A tyrosine sits in the middle of this site, on a helix of a DUF1844 domain-containing protein from a Marinimicrobia bacterium, with hydrophobic and acidic side chains around it. The binder is a nanobody (VHH), and both chains are numbered sequentially, not by an antibody scheme.

Target sequence: MTLQSGLTEDQLFDQLISSIVHTAWLALGRMKHPHTGKVETNLKQAAITIDMLDMLYKRLDRSLKPEEDAYLSSLLGELKDTYEEEIRRQSSGNSSDAPEANA

Starting nanobody: EVQLVESGGGLVQPGGSLRLSCAASGRTSSLNIMAWFRQAPGQEREFVAGIELEFGITLYADSVRGRFTNSRDNSKNTLYLQMNSLRAEDTAVYYCAALTENSVFKIGSEESYDYWGQGTLVTVSS

Computed backbone of the complex, before any changes:
Amino acid sequence: MTLQSGLTEDQLFDQLISSIVHTAWLALGRMKHPHTGKVETNLKQAAITIDMLDMLYKRLDRSLKPEEDAYLSSLLGELKDTYEEEIRRQSSGNSSDAPEANA
Amino acid sequence: EVQLVESGGGLVQPGGSLRLSCAASGRTSSLNIMAWFRQAPGQEREFVAGIELEFGITLYADSVRGRFTNSRDNSKNTLYLQMNSLRAEDTAVYYCAALTENSVFKIGSEESYDYWGQGTLVTVSS
Repeated sequence: MTLQSGLTEDQLFDQLISSIVHTAWLALGRMKHPHTGKVETNLKQAAITIDMLDMLYKRLDRSLKPEEDAYLSSLLGELKDTYEEEIRRQSSGNSSDAPEANA
Repeated sequence: EVQLVESGGGLVQPGGSLRLSCAASGRTSSLNIMAWFRQAPGQEREFVAGIELEFGITLYADSVRGRFTNSRDNSKNTLYLQMNSLRAEDTAVYYCAALTENSVFKIGSEESYDYWGQGTLVTVSS
């Protein structure tokens, strides 16, 4: 039973993951905050949020549909690469153009 | 109903850049995801890049990550694909696609897309 009419478990899972992903991009300074309209980077929160998503991915390993697995594995790579880019940018005091996105 | 029209394809040297555009018209408020797919001769159509329209959440195929950038204009009716550092293997017909279901898990799933453009040819000459 759900309290919200019309949402399936798949739709609820999508909303949960989308919310976490949105929070990660906000904390990485890649999206405007909807209330303030500002771009604000919080690398401590970004790390926690990405770790949270990574933990969910690992714990749901056997429960993920193939498309869910593909999305989450690719997204986690992108988020982690962006986090490392931001760490380097902030530690140098300048924007880094170094190619951290390479495999 | 939604119509998608691609443009911006052409001939480019390896290492060059192109920007593709996809103009959406019709009932575009029903769209939640837009993406680019491509098909090289004799190959299956493959996912290139996609964007969830509400939050701007993006996903890229591994083969184009770091080289291609998905974006949209302020109206959210036009999707762009900026293609940099082009290679011979990027030669393909590029298709714009749109999805009405709001599920980020389907962003890379070709069979889930409701609307397709006619395609625009990109040729990267060696």

The structures and changes in binding described here are all computed, and none has been measured.

That tyrosine is the target's Tyr71. At the start, the binder's Leu59 (CDR2), Val104 and Phe105 (both CDR3) lie against it. The binder's Ser103 hydrogen-bonds to the target's Asp14, and its framework Arg65 forms a salt bridge with the target's Asp81. Every mutation is in the binder, and each mutant is compared with the working design, meaning the best one so far.

## Mutant 1: V104R + F105L + I107L

With V104R + F105L + I107L, predicted binding weakens. Beforehand, Val104 rests against the target's Tyr71, Ile107 only grazes it, and Phe105 touches the target's Phe13, Asp14, Ile17, Glu67, Glu68, Tyr71 and Leu72. The mutant cannot be placed reliably. Putting a charge beside this largely hydrophobic patch or removing the ring could each be responsible.

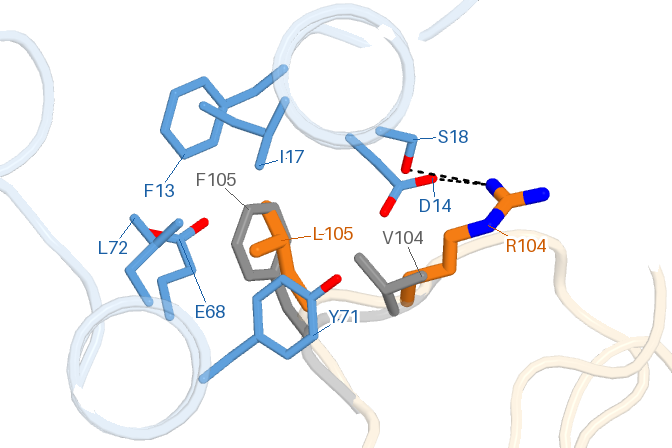
F105L and V104R near the target's Phe13, Asp14, Ile17 and Tyr71, with old side chains gray, new ones orange and target residues blue. The close-ups each come from a single predicted structure, whose polar contacts are dashed; the text goes by what most predictions agree on, which may be fewer bonds.

## Mutant 2: G56L + N102T

Once G56L + N102T is made, the binder is expected to grip more loosely than the working design. Gly56 in CDR2 only brushes the target's Met31, and Asn102 in CDR3 only brushes Asp14, yet the mutant has no dependable binding position. Such faint contacts don't explain this, though replacing a glycine can strain a loop.

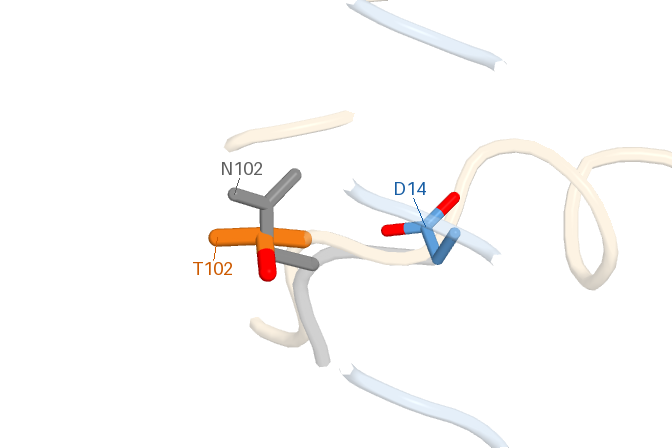
N102T beside the target's Asp14.

## Mutant 3: N102D + V104I + G108F

The N102D + V104I + G108F mutant may well bind more tightly than the working design, going by the prediction. Ile104 keeps valine's backbone hydrogen bond to the target's Asp14 and its contact with Tyr71, while also reaching Ile17 and Ser18. Phe108 covers the target's Ala70, Tyr71 and Ser74, where glycine had no lasting contact.

Elsewhere, the binder's Phe55 and Ile57 pick up the target's Met31 and Trp25, and Arg65 adds a salt bridge to Glu78, while Phe105 loses Leu72. The extra hydrophobic coverage plausibly outweighs placing Asp102 near the like-charged Asp14. All three mutations are carried forward.

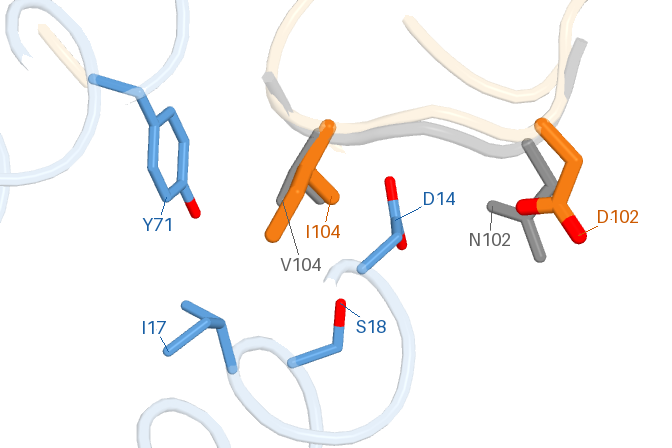
V104I and N102D with the target's Asp14, Ile17, Ser18 and Tyr71.

## Mutant 4: D102P

According to the prediction, D102P makes the binder about as good at holding the target as before. Proline removes the negative charge near the target's Asp14 and hardly touches that residue, so the repulsion seems to cost little. The working design keeps Asp102.

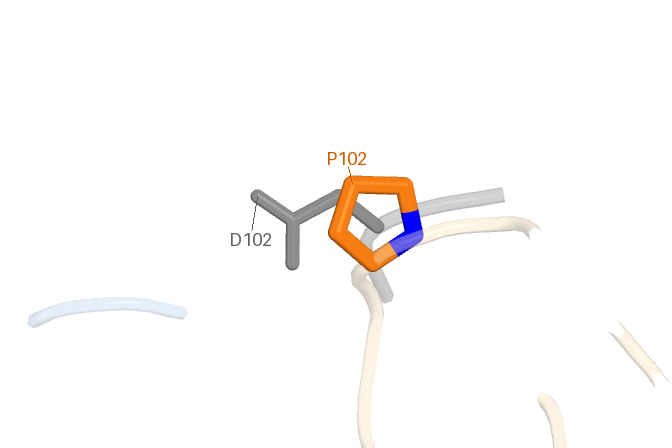
D102P, with no target residue close enough to draw.

## Mutant 5: S103K + F105K

With S103K + F105K, computed binding weakens sharply. The mutations remove the serine that hydrogen-bonds to the target's Asp14 and the ring that lies among Phe13, Ile17 and Tyr71, and no trustworthy complex emerges. Lysines might seem to suit the nearby acids, but they probably cannot replace the ring's hydrophobic surface.

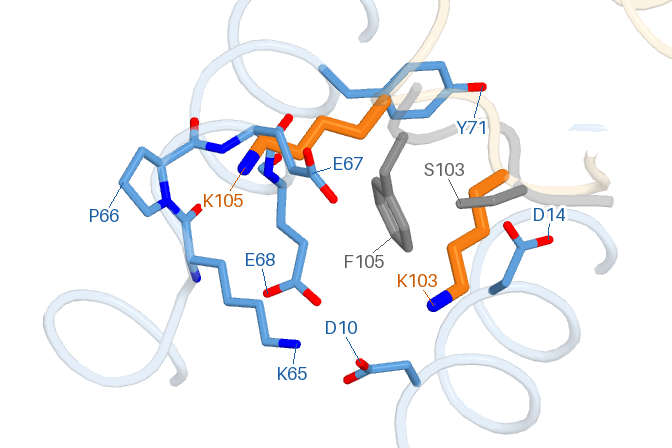
F105K and S103K laid onto the earlier design's pose, near the target's Asp10, Asp14, Glu67, Glu68 and Tyr71.

## Mutant 6: D102I + F105I

Once D102I + F105I is made, the predicted grip is far looser. Position 102 loses its charge near the target's Asp14, position 105 loses its broad contact between the helices, and the binder's placement becomes uncertain. Since 102 tolerates proline, suspicion falls on 105, where isoleucine is hydrophobic but smaller and not flat.

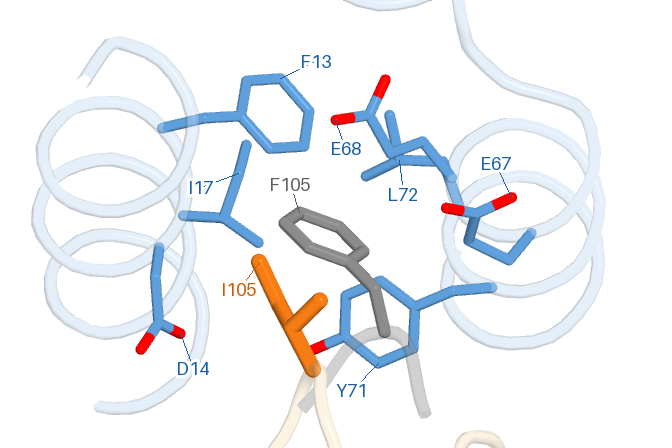
F105I with the target's Phe13, Asp14, Ile17, Tyr71 and Leu72.

## Mutant 7: S103Y + I107W

Judging by the model, the S103Y + I107W mutant may well bind more tightly. Tyr103 gives up serine's hydrogen bond to the target's Asp14, lies against both Asp14 and Gln11, and hydrogen-bonds to Gln11. Trp107 meets the target's Tyr71, as isoleucine does, but with a broader face.

The binder's framework also gains hydrogen bonds, from the Tyr60 backbone to the target's Ser74, from Asp62 to Ser73, and from Arg65 to the Ser74 backbone. Phe55 leaves the target's His22, Lys106 leaves Glu67, and Asp102 no longer crowds Asp14. This suggests the binder settles a little differently. Both mutations join the working design.

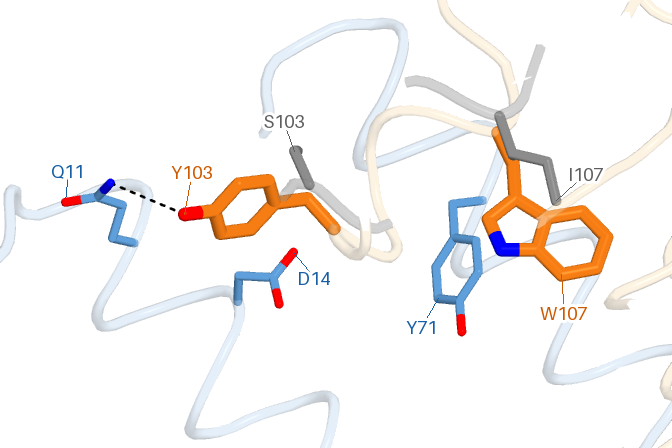
S103Y and I107W with the target's Gln11, Asp14 and Tyr71.

## Mutant 8: T58D + F108L

The prediction has T58D + F108L making the binder much worse at holding the target. Leu108 still touches the target's Ala70 and Tyr71 but falls short of Ser74. Asp58 in CDR2 skims the target's Glu78, as threonine does, and also Trp25. The hydrogen bonds from the binder's Tyr60 and Asp62 disappear. Either the smaller side chain at 108 or the new acid near Glu78 could be the cause.

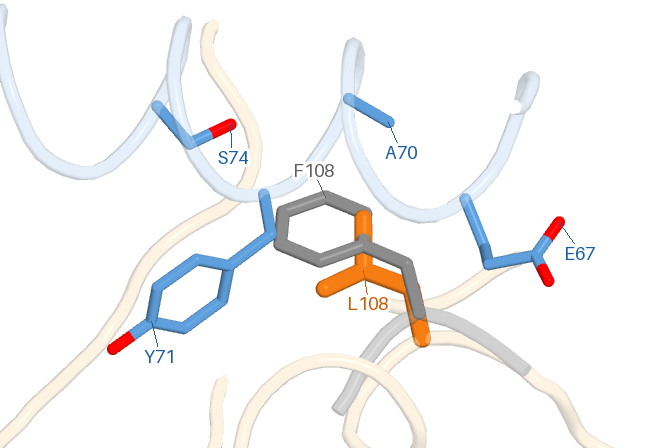
F108L with the target's Glu67, Ala70, Tyr71 and Ser74.

## Mutant 9: L59S

With L59S, modelled binding falls steeply. Leu59 spans the target's Tyr71, Leu75 and Glu78 along one helix face, and with serine the model finds no convincing arrangement. This single mutation isolates the position, and a short polar side chain presumably leaves that surface uncovered.

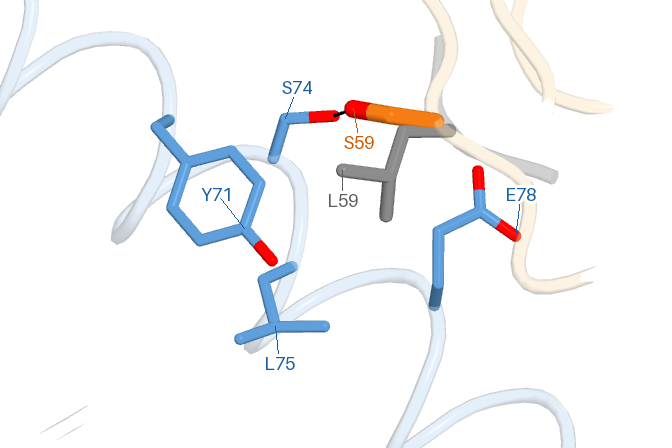
L59S with the target's Tyr71, Ser74, Leu75 and Glu78.

## Mutant 10: L59Q + F105G

Once L59Q + F105G is made, the binder should grip far more loosely, as computed. Glutamine puts a polar amide where leucine meets the target's Tyr71 and Leu75, and glycine removes the side chain lying against Phe13, Ile17 and Leu72. No reliable pose results, and the two effects cannot be separated.

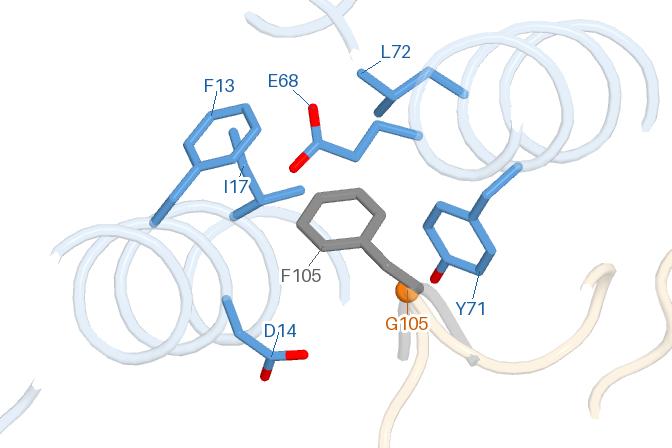
F105G laid onto the earlier design's pose, with the target's Phe13, Ile17, Tyr71 and Leu72.

## Mutant 11: Y113K

Taken alone, Y113K may well give tighter binding, the prediction says. Neither tyrosine nor lysine at this CDR3 position stays in contact with the target, so contacts don't explain the gain. A positive charge could suit this acidic target at a distance, but that is a guess. Lys113 is carried forward.

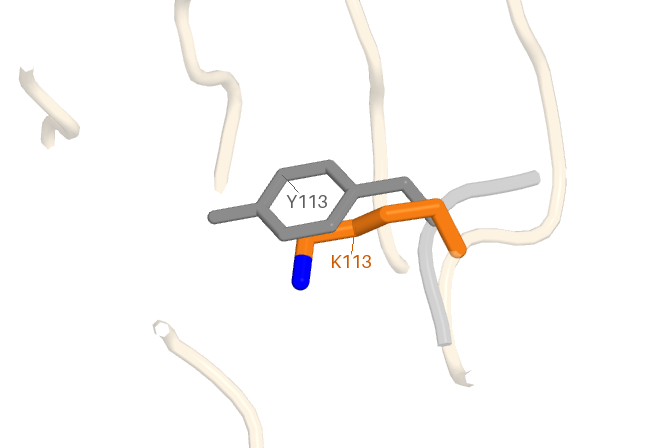
Y113K, with no target residue near enough to show.

## Mutant 12: D102K + F105R

According to the prediction, D102K + F105R leaves the binder much less able to hold the target. Asp102 scarcely meets the target's Asp14, whereas Phe105 has its wide hydrophobic contact and, in this design, a backbone hydrogen bond to Asp14. The mutant cannot be positioned with confidence. As with the lysines, charge complementarity apparently fails to make up for the missing ring.

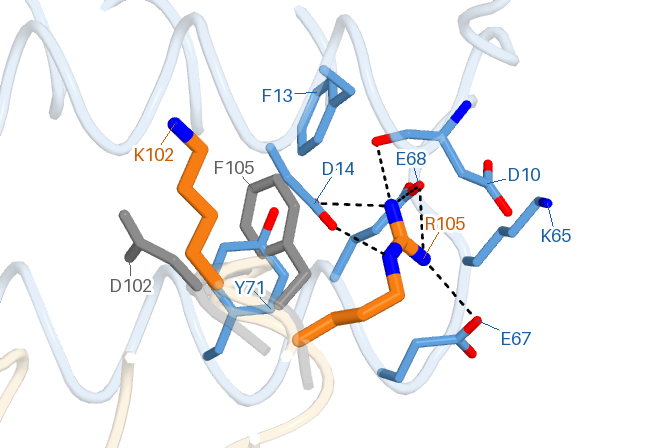
F105R and D102K near the target's Asp10, Phe13, Asp14, Glu68 and Tyr71.

## Mutant 13: L59V + Y103L

With L59V + Y103L, binding is predicted to weaken greatly. Val59 retains the target's Tyr71 but loses Ser74, Leu75 and Glu78, so it looks too short despite being hydrophobic. Leu103 still touches the target's Asp14 but loses Gln11, hydrogen bond included. New contacts from the binder's Ile57 to the target's His22 and Met31 evidently don't compensate.

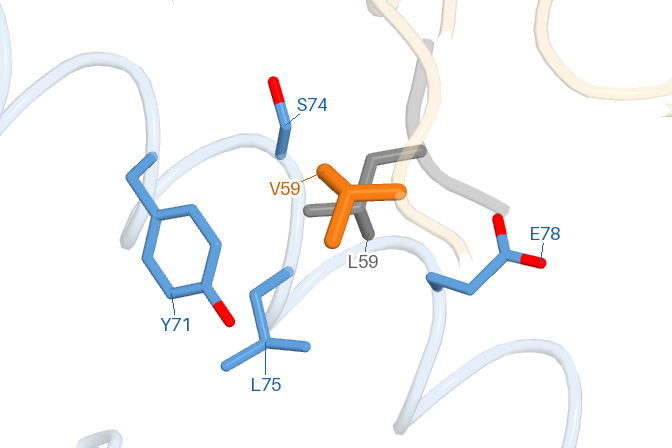
L59V with the target's Tyr71, Ser74, Leu75 and Glu78.

## Mutant 14: N32Y + D102P

Once N32Y + D102P is made, the expected grip is tighter than the working design's. Position 32 in CDR1 has no persistent target contact before or after, and Pro102 grazes the target's Asp14 just as aspartate does. The contacts offer no explanation. D102P alone makes little difference in mutant 4, which hints at Tyr32, but the background has changed since then. Both mutations are kept.

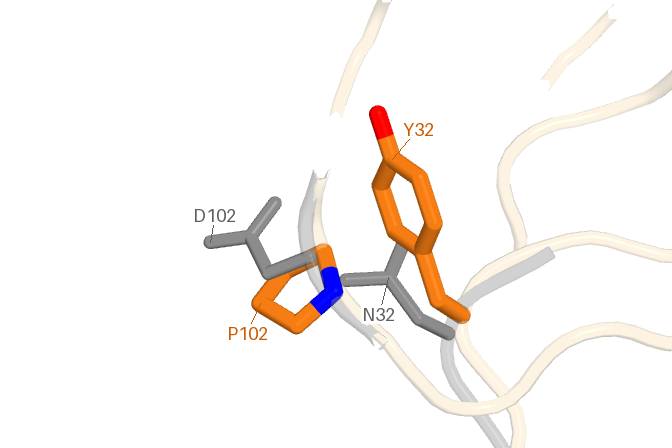
D102P and N32Y, with no target residue within drawing range.

## Mutant 15: F105N

On its own, F105N may well bind far less tightly, according to the model. A small polar amide replaces the ring that contacts the target's Phe13, Asp14, Ile17, Glu68, Tyr71 and Leu72, and no credible complex remains. This isolates position 105 and fits every earlier substitution there: the patch seems to need a large, flat hydrophobic group.

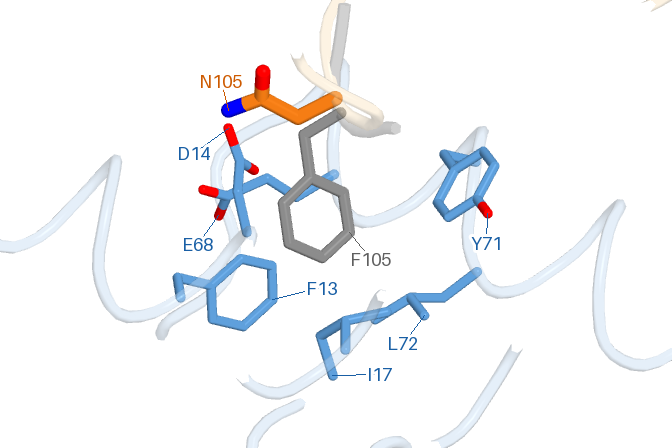
F105N with the target's Phe13, Asp14, Ile17, Glu68, Tyr71 and Leu72.

## Mutant 16: Y103N

By the prediction, Y103N makes the binder worse at holding the target. Asn103 touches the target's Asp14 but loses both the contact and the hydrogen bond with Gln11. The binder's Phe105 also loses its backbone bond to Asp14, and Arg65 no longer lies against Glu78. Asparagine can hydrogen-bond, so what it lacks is probably tyrosine's reach and ring.

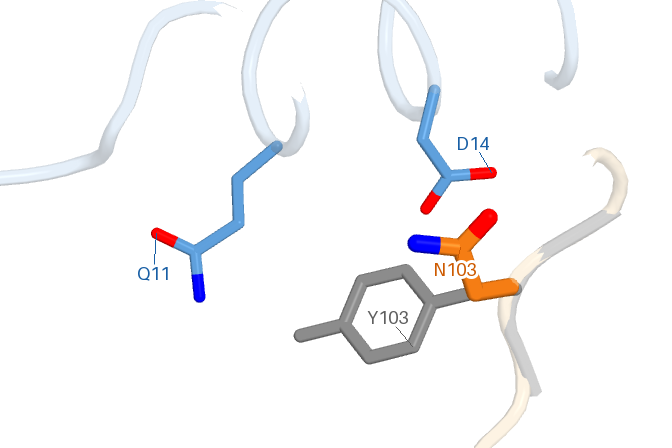
Y103N with the target's Gln11 and Asp14.

## Mutant 17: F55Y

With F55Y, predicted binding holds roughly steady. Either ring at this CDR2 position rests against the target's Met31, and the hydroxyl gains no new partner. The binder's Arg65 loses its close packing with the target's Glu78, at no evident cost. Phe55 stays.

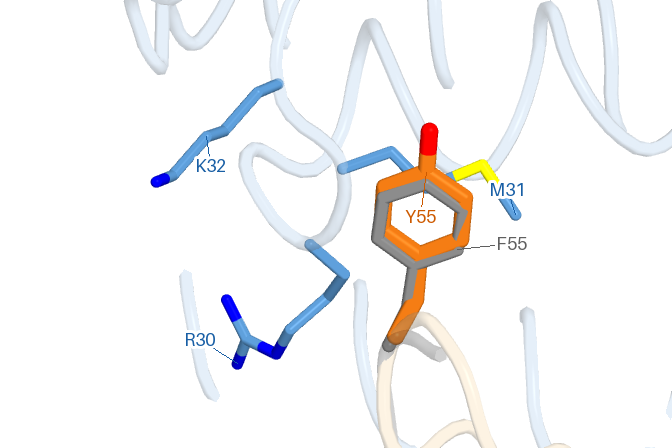
F55Y beside the target's Arg30, Met31 and Lys32.

## What this target wants

The best design is mutant 14, which differs from the start by N32Y + N102P + S103Y + V104I + I107W + G108F + Y113K. It is predicted to bind far better than the starting nanobody, with a confidently modelled interface.

Final nanobody: EVQLVESGGGLVQPGGSLRLSCAASGRTSSLYIMAWFRQAPGQEREFVAGIELEFGITLYADSVRGRFTNSRDNSKNTLYLQMNSLRAEDTAVYYCAALTEPYIFKWFSEESKDYWGQGTLVTVSS

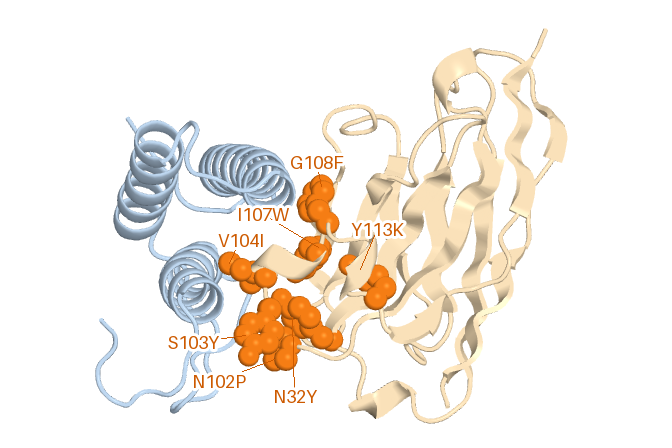
The final complex, with the target pale blue, the binder pale orange and side chains that differ from the start as orange spheres.

The predictions favor surrounding the target's Tyr71 with large hydrophobic side chains. The clearest preferences are phenylalanine at binder position 105, reaching Phe13, Ile17 and Leu72, and leucine at 59, reaching Leu75. Ile104, Trp107 and Phe108 complete the cluster, though none is tested singly. Position 103 favors tyrosine, which can both lie against the target's Asp14 and hydrogen-bond to Gln11.

Beyond that core, the binder's Phe55 and Ile57 cover the target's Met31 and Trp25, while framework residues Tyr60, Asp62 and Arg65 make polar contacts with Ser73, Ser74, Gly77, Glu78 and Asp81. Position 55 accepts phenylalanine or tyrosine, and 102 accepts aspartate or proline. Tyr32 and Lys113 come with predicted gains that no direct contact explains.

The predictions argue against shrinking the side chains at 59, 103 or 105, making 59 polar, or trading the ring at 105 for a positive charge, however inviting the target's acids look.